The target is an HMA (heavy-metal-associated) domain-containing protein from Pedobacter antarcticus, possibly just one domain of it.

Target sequence: MAPLENIETLSLPVLGMTCAACAGSVESIIGSQPGVNKAEVNYATQSVKILFRPDQVQPTTFQKAVQSIGYDLILDTESGKEKQSP

Starting binder, a 119-residue nanobody: QVQLQESGGGLVQAGGSLRLSCAASGSISSFSMLGWYRQAPGKLRELVAAIFPNGAIAYADSVKGRFTISRDNAKNTVYLQMNSLKAEDTAVYYCNAARGEESYTVKYWGQGTQVTVSS

A model of the two together, with the target as the first chain:
Amino acid sequence: MAPLENIETLSLPVLGMTCAACAGSVESIIGSQPGVNKAEVNYATQSVKILFRPDQVQPTTFQKAVQSIGYDLILDTESGKEKQSP
Amino acid sequence: QVQLQESGGGLVQAGGSLRLSCAASGSISSFSMLGWYRQAPGKLRELVAAIFPNGAIAYADSVKGRFTISRDNAKNTVYLQMNSLKAEDTAVYYCNAARGEESYTVKYWGQGTQVTVSS
């Protein structure tokens, strides 16, 4: 029965991957975060599928990790909130 | 097949320093990440520092400015210089290498070396 234990799945675009080895690096840094069950990069689609426990880790952590090694991770839910302000 | 051997752990007073070494017994030329993890009792394993093929280096926020990762390609060895140690740095430290294959990543782990920081 109930196989779900607060595991969420996200698929997010990754920018800056110019080779297959880059995909392995992105996959590795995301998968190294506590609370991540699995990270699978798809180089052909330039995206990463992340299975994680939302009570242990948040997508902003993934973005920070990916950025720290020279790539970018796009969090769609945040893109429309930023307002130009003085 | 790569085998990893950590050394350099031990007991040290807070504020002190240690240098960990990780010797690889085989080639790591095609790695996608090479670095150090740590695990304290009852906690999840966490990334401490990593080197990537493009030369990028990542550190956990809790160790930035205190720890330095480096490598010696001639010796197939990765180092972690740990300065200004704190009690919260107490953990088993593991060397890790990840190698990207066509459709999966293979990970290699060392056996771990204990670091204990006392006050």

The site spans the target's helical surface from Ser25 to Ser32, the loop and strand running on to Ala39, and nearby helical residues Ser68 and Ile69. Numbering is sequential along each chain, with no antibody scheme. Every structure here is predicted, and every outcome is computed from those structures rather than measured. The starting nanobody, our first lead, has no reliable pose.

## Candidate 1

What does S32N/I57T/A98L, a swap in each binding loop (CDR), do?

Result: The modelled interface deteriorates. Neither design docks convincingly, so contacts cannot explain why, and the start remains the current lead.

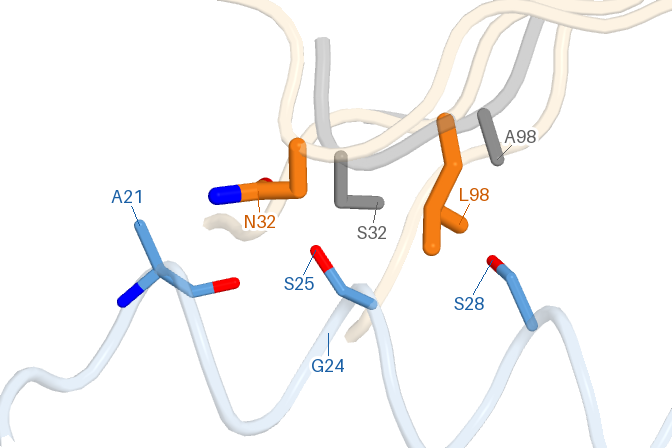
S32N and A98L near target Ser25 and Ser28, with old side chains gray, new ones orange and target residues blue. Dashes in these pictures mark polar contacts in a single prediction; the text counts only contacts that most of the models share.

## Candidate 2

What if F52Q/A56F/A58F redistributes the aromatic rings of CDR2?

Result: Again the modelled interface deteriorates. With no dependable pose before or after, no single swap can be blamed.

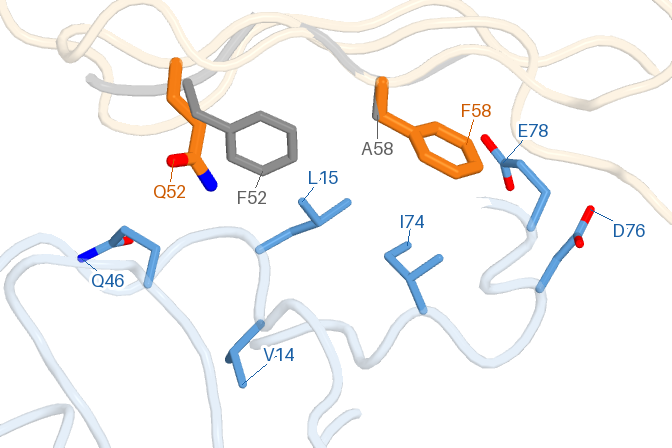
F52Q and A58F near target Leu15, Gln46 and Ile74, with the old binder laid onto the new pose.

## Candidate 3

How does T105H, an imidazole ring in CDR3, fare?

Result: The modelled interface improves, and this becomes the current lead. A credible pose appears, with binder His105 against target Gly31, Lys38 and Ala39 and hydrogen-bonded to Asn37, backbone to backbone. The flat ring probably suits the space beside glycine, which has no side chain.

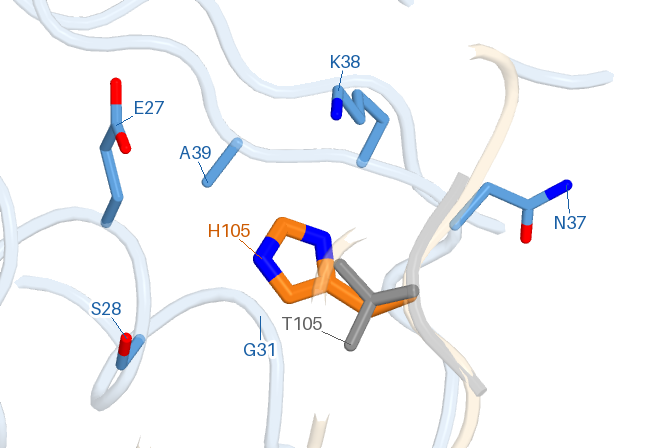
T105H near target Gly31, Asn37, Lys38 and Ala39, with the old binder laid onto the new pose.

## Candidate 4

What happens when M33I puts a branched side chain in CDR1?

Result: The modelled interface deteriorates sharply. Binder Met33 lies against target Ser28, Ile29 and Ser32, whereas the variant has no reliable pose. In this lead, the fit may depend on methionine's reach.

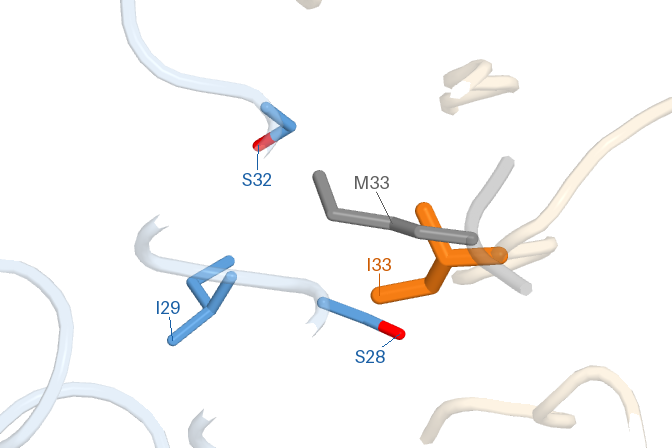
M33I beside target Ser28, Ile29 and Ser32.

## Candidate 5

What comes of adding a side chain to CDR3 with G100I?

Result: The modelled interface deteriorates. Binder Gly100 has no lasting contact to lose, yet the pose becomes uncertain. Isoleucine may restrict the loop, but the contacts offer no explanation.

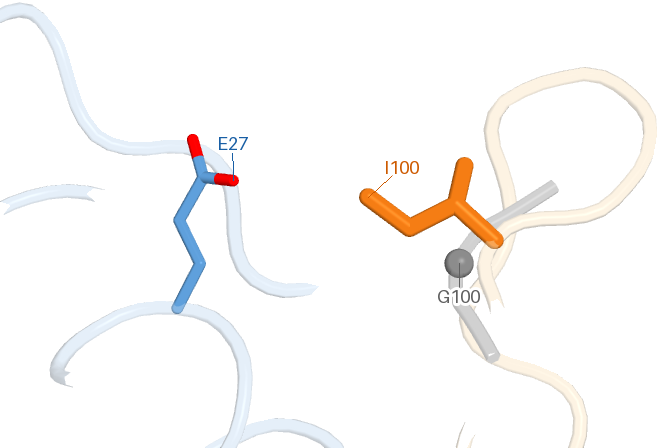
G100I beside target Glu27.

## Candidate 6

How does S32N behave alone in CDR1?

Result: By a wide margin, the modelled interface deteriorates. Binder Ser32 hydrogen-bonds to target Ser28 through backbone and side chain, and with asparagine the docking is unresolved. This lead may rely on that bonding.

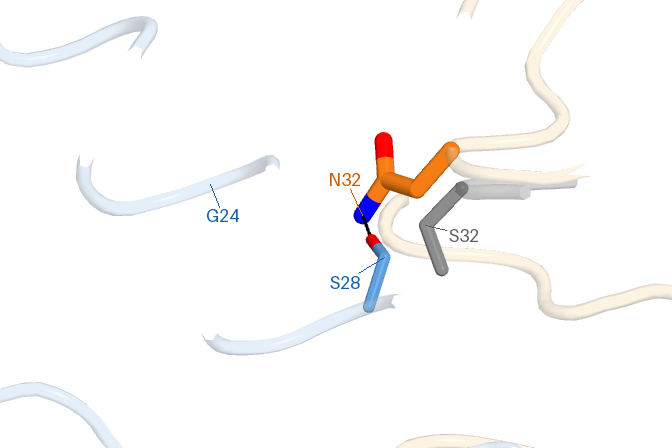
S32N beside target Gly24 and Ser28.

## Candidate 7

What does E102D, a shorter acid in CDR3, change?

Result: The modelled interface deteriorates. Binder Glu102 only grazes target Lys38, and the aspartate variant finds no convincing pose. The charge is unchanged, so reach or loop shape may matter.

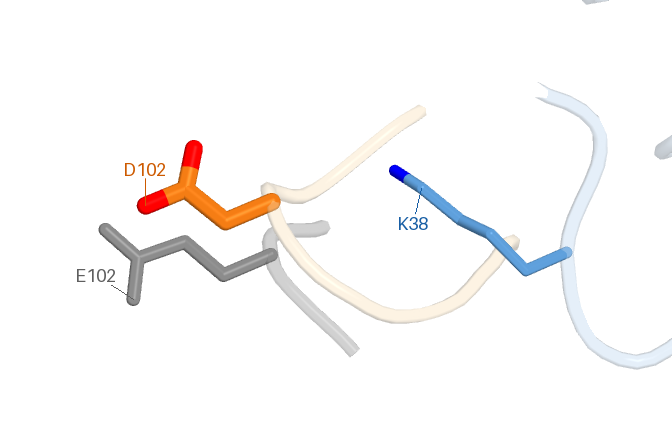
E102D near target Lys38, with the variant laid onto the earlier pose.

## Candidate 8

And what of S103D, which adds a negative charge next door?

Result: Here too the modelled interface deteriorates. Binder Ser103 brushes target Asn37 and Lys38. Aspartate could in principle pair with that lysine, but no trustworthy pose emerges.

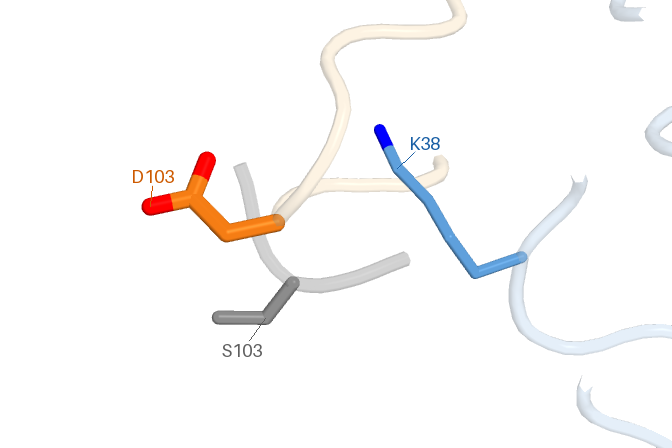
S103D near target Lys38, with the variant laid onto the earlier pose.

## Candidate 9

What follows from P53S/A98L/G100I, which removes a CDR2 proline and enlarges CDR3 side chains?

Result: The modelled interface deteriorates. Of the old residues, only binder Ala98 holds a steady contact, with target Ser32. The variant's placement is uncertain, and the swaps' effects cannot be separated.

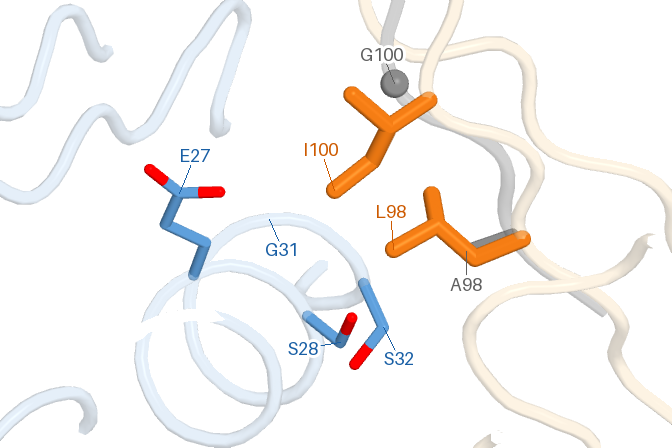
A98L and G100I near target Glu27, Ser28, Gly31 and Ser32.

## Candidate 10

How does I57T/A98L/G100I, the same CDR3 pair with a different CDR2 swap, compare?

Result: The modelled interface improves, and all three swaps pass into the current lead. Binder Leu98 covers target Ser28 and Gly31 as well as Ser32, and Ile100 skims Glu27 and Ser28. Binder position 57 makes no steady contact either way, while Lys107 loses its hydrogen bond to the target's Gly31 backbone.

Leucine plausibly fills space over these small helix residues, but no swap earns sole credit. The contrast with candidate 9 suggests that CDR2 matters indirectly.

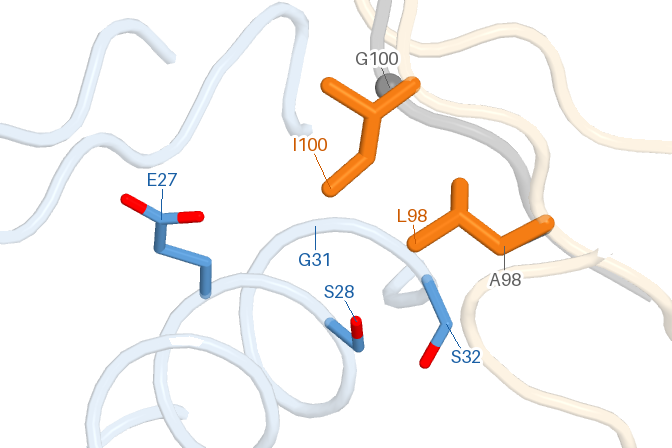
A98L and G100I near target Glu27, Ser28, Gly31 and Ser32.

## Candidate 11

What happens if H105T restores the original threonine?

Result: The modelled interface deteriorates. Binder His105 rests on target Gly31, Lys38 and Ala39 and hydrogen-bonds to the backbone at Asn37 and Ala39. Threonine makes only glancing contact with them, supporting the idea that the ring secures this patch.

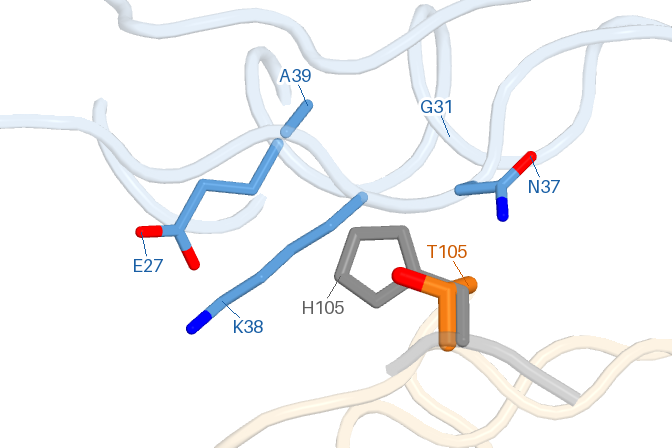
H105T beside target Gly31, Asn37, Lys38 and Ala39.

## Candidate 12

What does F52Y/A58V/L98Y do by enlarging side chains in CDR2 and CDR3?

Result: The modelled interface deteriorates severely, leaving no reliable pose. In the current lead, binder Phe52 meets target Ser25, Ser28, Ile29 and Ile69, Ala58 meets Ser68 and Ile69, and Leu98 covers the helix. Crowding or a buried hydroxyl could be responsible, but no swap is isolated.

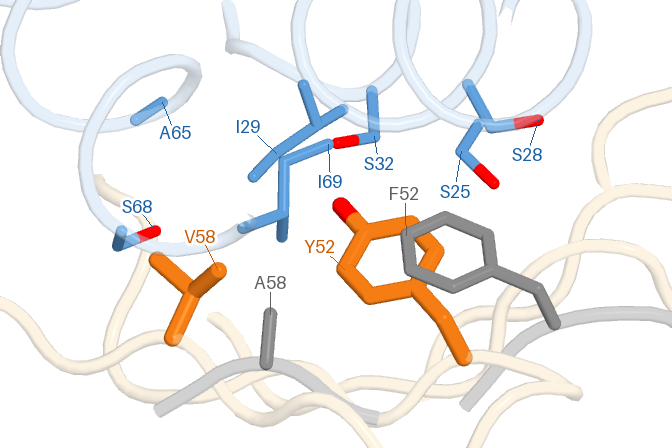
F52Y and A58V near target Ser25, Ile29, Ser68 and Ile69.

## Candidate 13

How does S32K, a long, positive side chain in CDR1, fare?

Result: The modelled interface holds about level, so the current lead stays. Hydrogen bonding to target Ser28 gives way to a light touch. Meanwhile, binder His105 and Lys107 gain hydrogen bonds to the target backbone at Glu27 and Gly31 respectively, perhaps compensating.

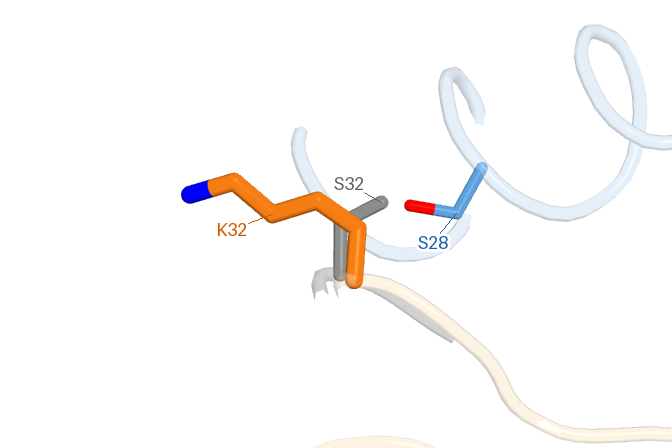
S32K beside target Ser28.

## Candidate 14

What about I100M, an unbranched chain in CDR3?

Result: The modelled interface is essentially unchanged, and isoleucine stays. Binder Ile100 skims target Glu27 and Ser28, while methionine settles against Glu27. Closer contact here brings no evident gain.

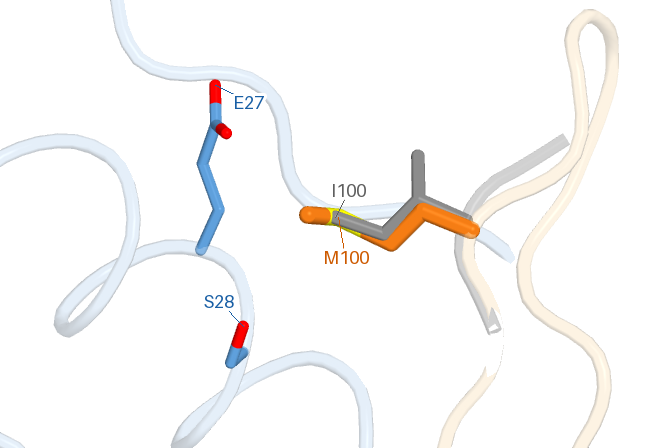
I100M beside target Glu27 and Ser28.

## Candidate 15

What does M33I do now that the CDR2 and CDR3 swaps are in place?

Result: This time the modelled interface improves, giving a new current lead. Binder Ile33 keeps methionine's contacts with target Ser28 and Ile29 but not Ser32, and binder Ala58 leaves target Ile69. Lost contacts do not explain a gain. Possibly Leu98, now covering target Ser32, makes methionine's reach unnecessary.

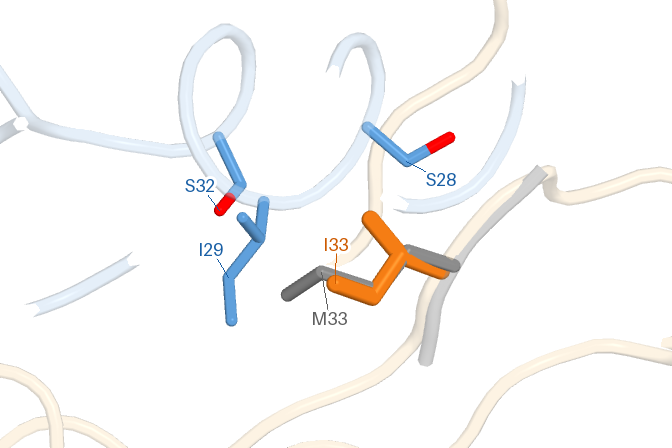
M33I beside target Ser28, Ile29 and Ser32.

## Candidate 16

What comes of placing a large indole in CDR3 with S103W?

Result: The modelled interface deteriorates. Binder Ser103 makes a backbone hydrogen bond to target Lys38, which tryptophan merely brushes. Together with the aspartate result, this suggests that a small, neutral residue best positions the loop.

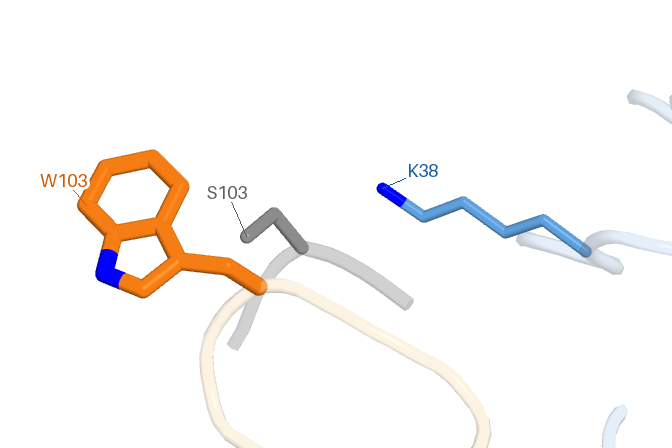
S103W beside target Lys38.

## Candidate 17

How does S32N play out with isoleucine as its neighbor?

Result: The modelled interface improves, and the swap joins the current lead. Binder Ser32 hydrogen-bonds to target Ser28, whereas asparagine only grazes it, so the contacts do not account for the gain. Given candidate 6, the effect apparently depends on the swaps adopted since.

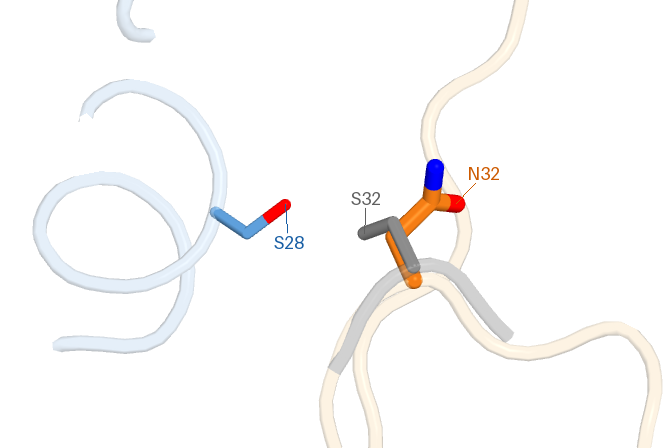
S32N beside target Ser28.

## Candidate 18

What is the effect of Y59F/N96K/L98F, spread over CDR2 and CDR3?

Result: The modelled interface deteriorates greatly, and the pose becomes unreliable. Binder Tyr59 and Asn96 only skim target Ser68 and Ser32 respectively, while Leu98 sits snugly on the helix. As in candidate 12, a ring at 98 may be too bulky, though the accompanying swaps leave this unproven.

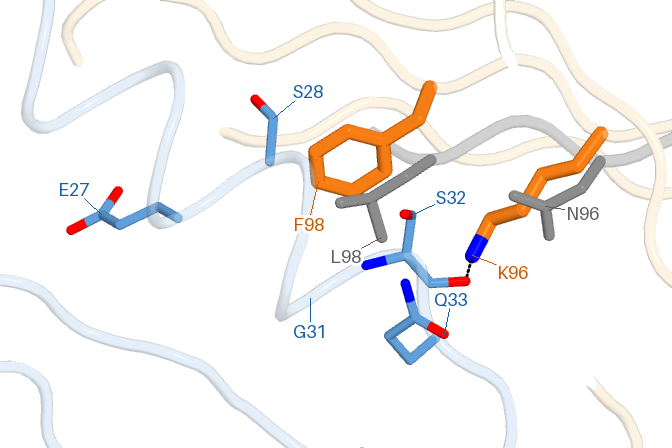
L98F and N96K near target Ser28, Gly31, Ser32 and Gln33.

## What this target wants

The best design is candidate 17, carrying S32N/M33I/I57T/A98L/G100I/T105H. Its modelled interface is far better than the start's, though predicted with only moderate confidence.

Final sequence: QVQLQESGGGLVQAGGSLRLSCAASGSISSFNILGWYRQAPGKLRELVAAIFPNGATAYADSVKGRFTISRDNAKNTVYLQMNSLKAEDTAVYYCNALRIEESYHVKYWGQGTQVTVSS

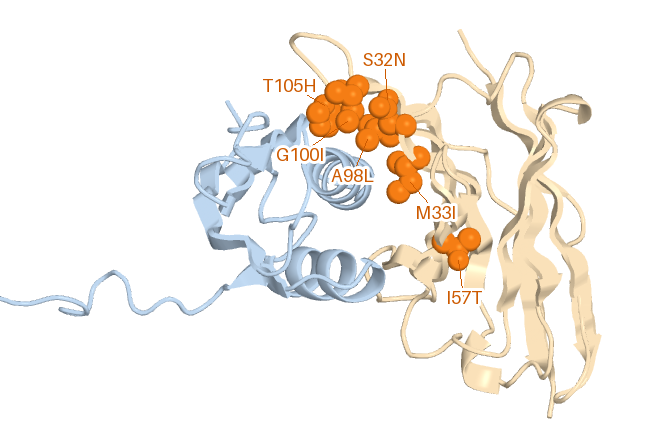
The final complex, with the target pale blue, the binder pale orange and side chains that differ from the start as orange spheres.

The predictions favor nonpolar cover for the target's helix. Binder Ile33, Leu47 and Phe52 gather around target Ile29, with Phe52 also reaching Ser25 and Ile69. Binder Leu98 lies over Ser28, Gly31 and Ser32, and the small Ala58 meets Ser68. At binder position 100, beside target Glu27, isoleucine and methionine serve about equally.

Along the target's loop and strand, they favor hydrogen-bonding partners. Histidine at binder position 105 has the clearest support, resting on Gly31 and Lys38 and bonding to the Ala39 backbone. Binder Ser103 bonds through its backbone to Lys38, and Lys107 to the backbone of target Gln33 and Val36. The unedited framework contributes too: Tyr37 bonds to target Ser32 and Gln33, and joins Arg45 and Trp109 around target Pro34.

The predictions disfavor aspartate at binder positions 102 and 103, tryptophan at 103, threonine at 105 and, less certainly, aromatic rings at 98. They favor Asn32 and Ile33 in the binder only once the other swaps are present, so a swap rejected on one lead can be worth retesting on another.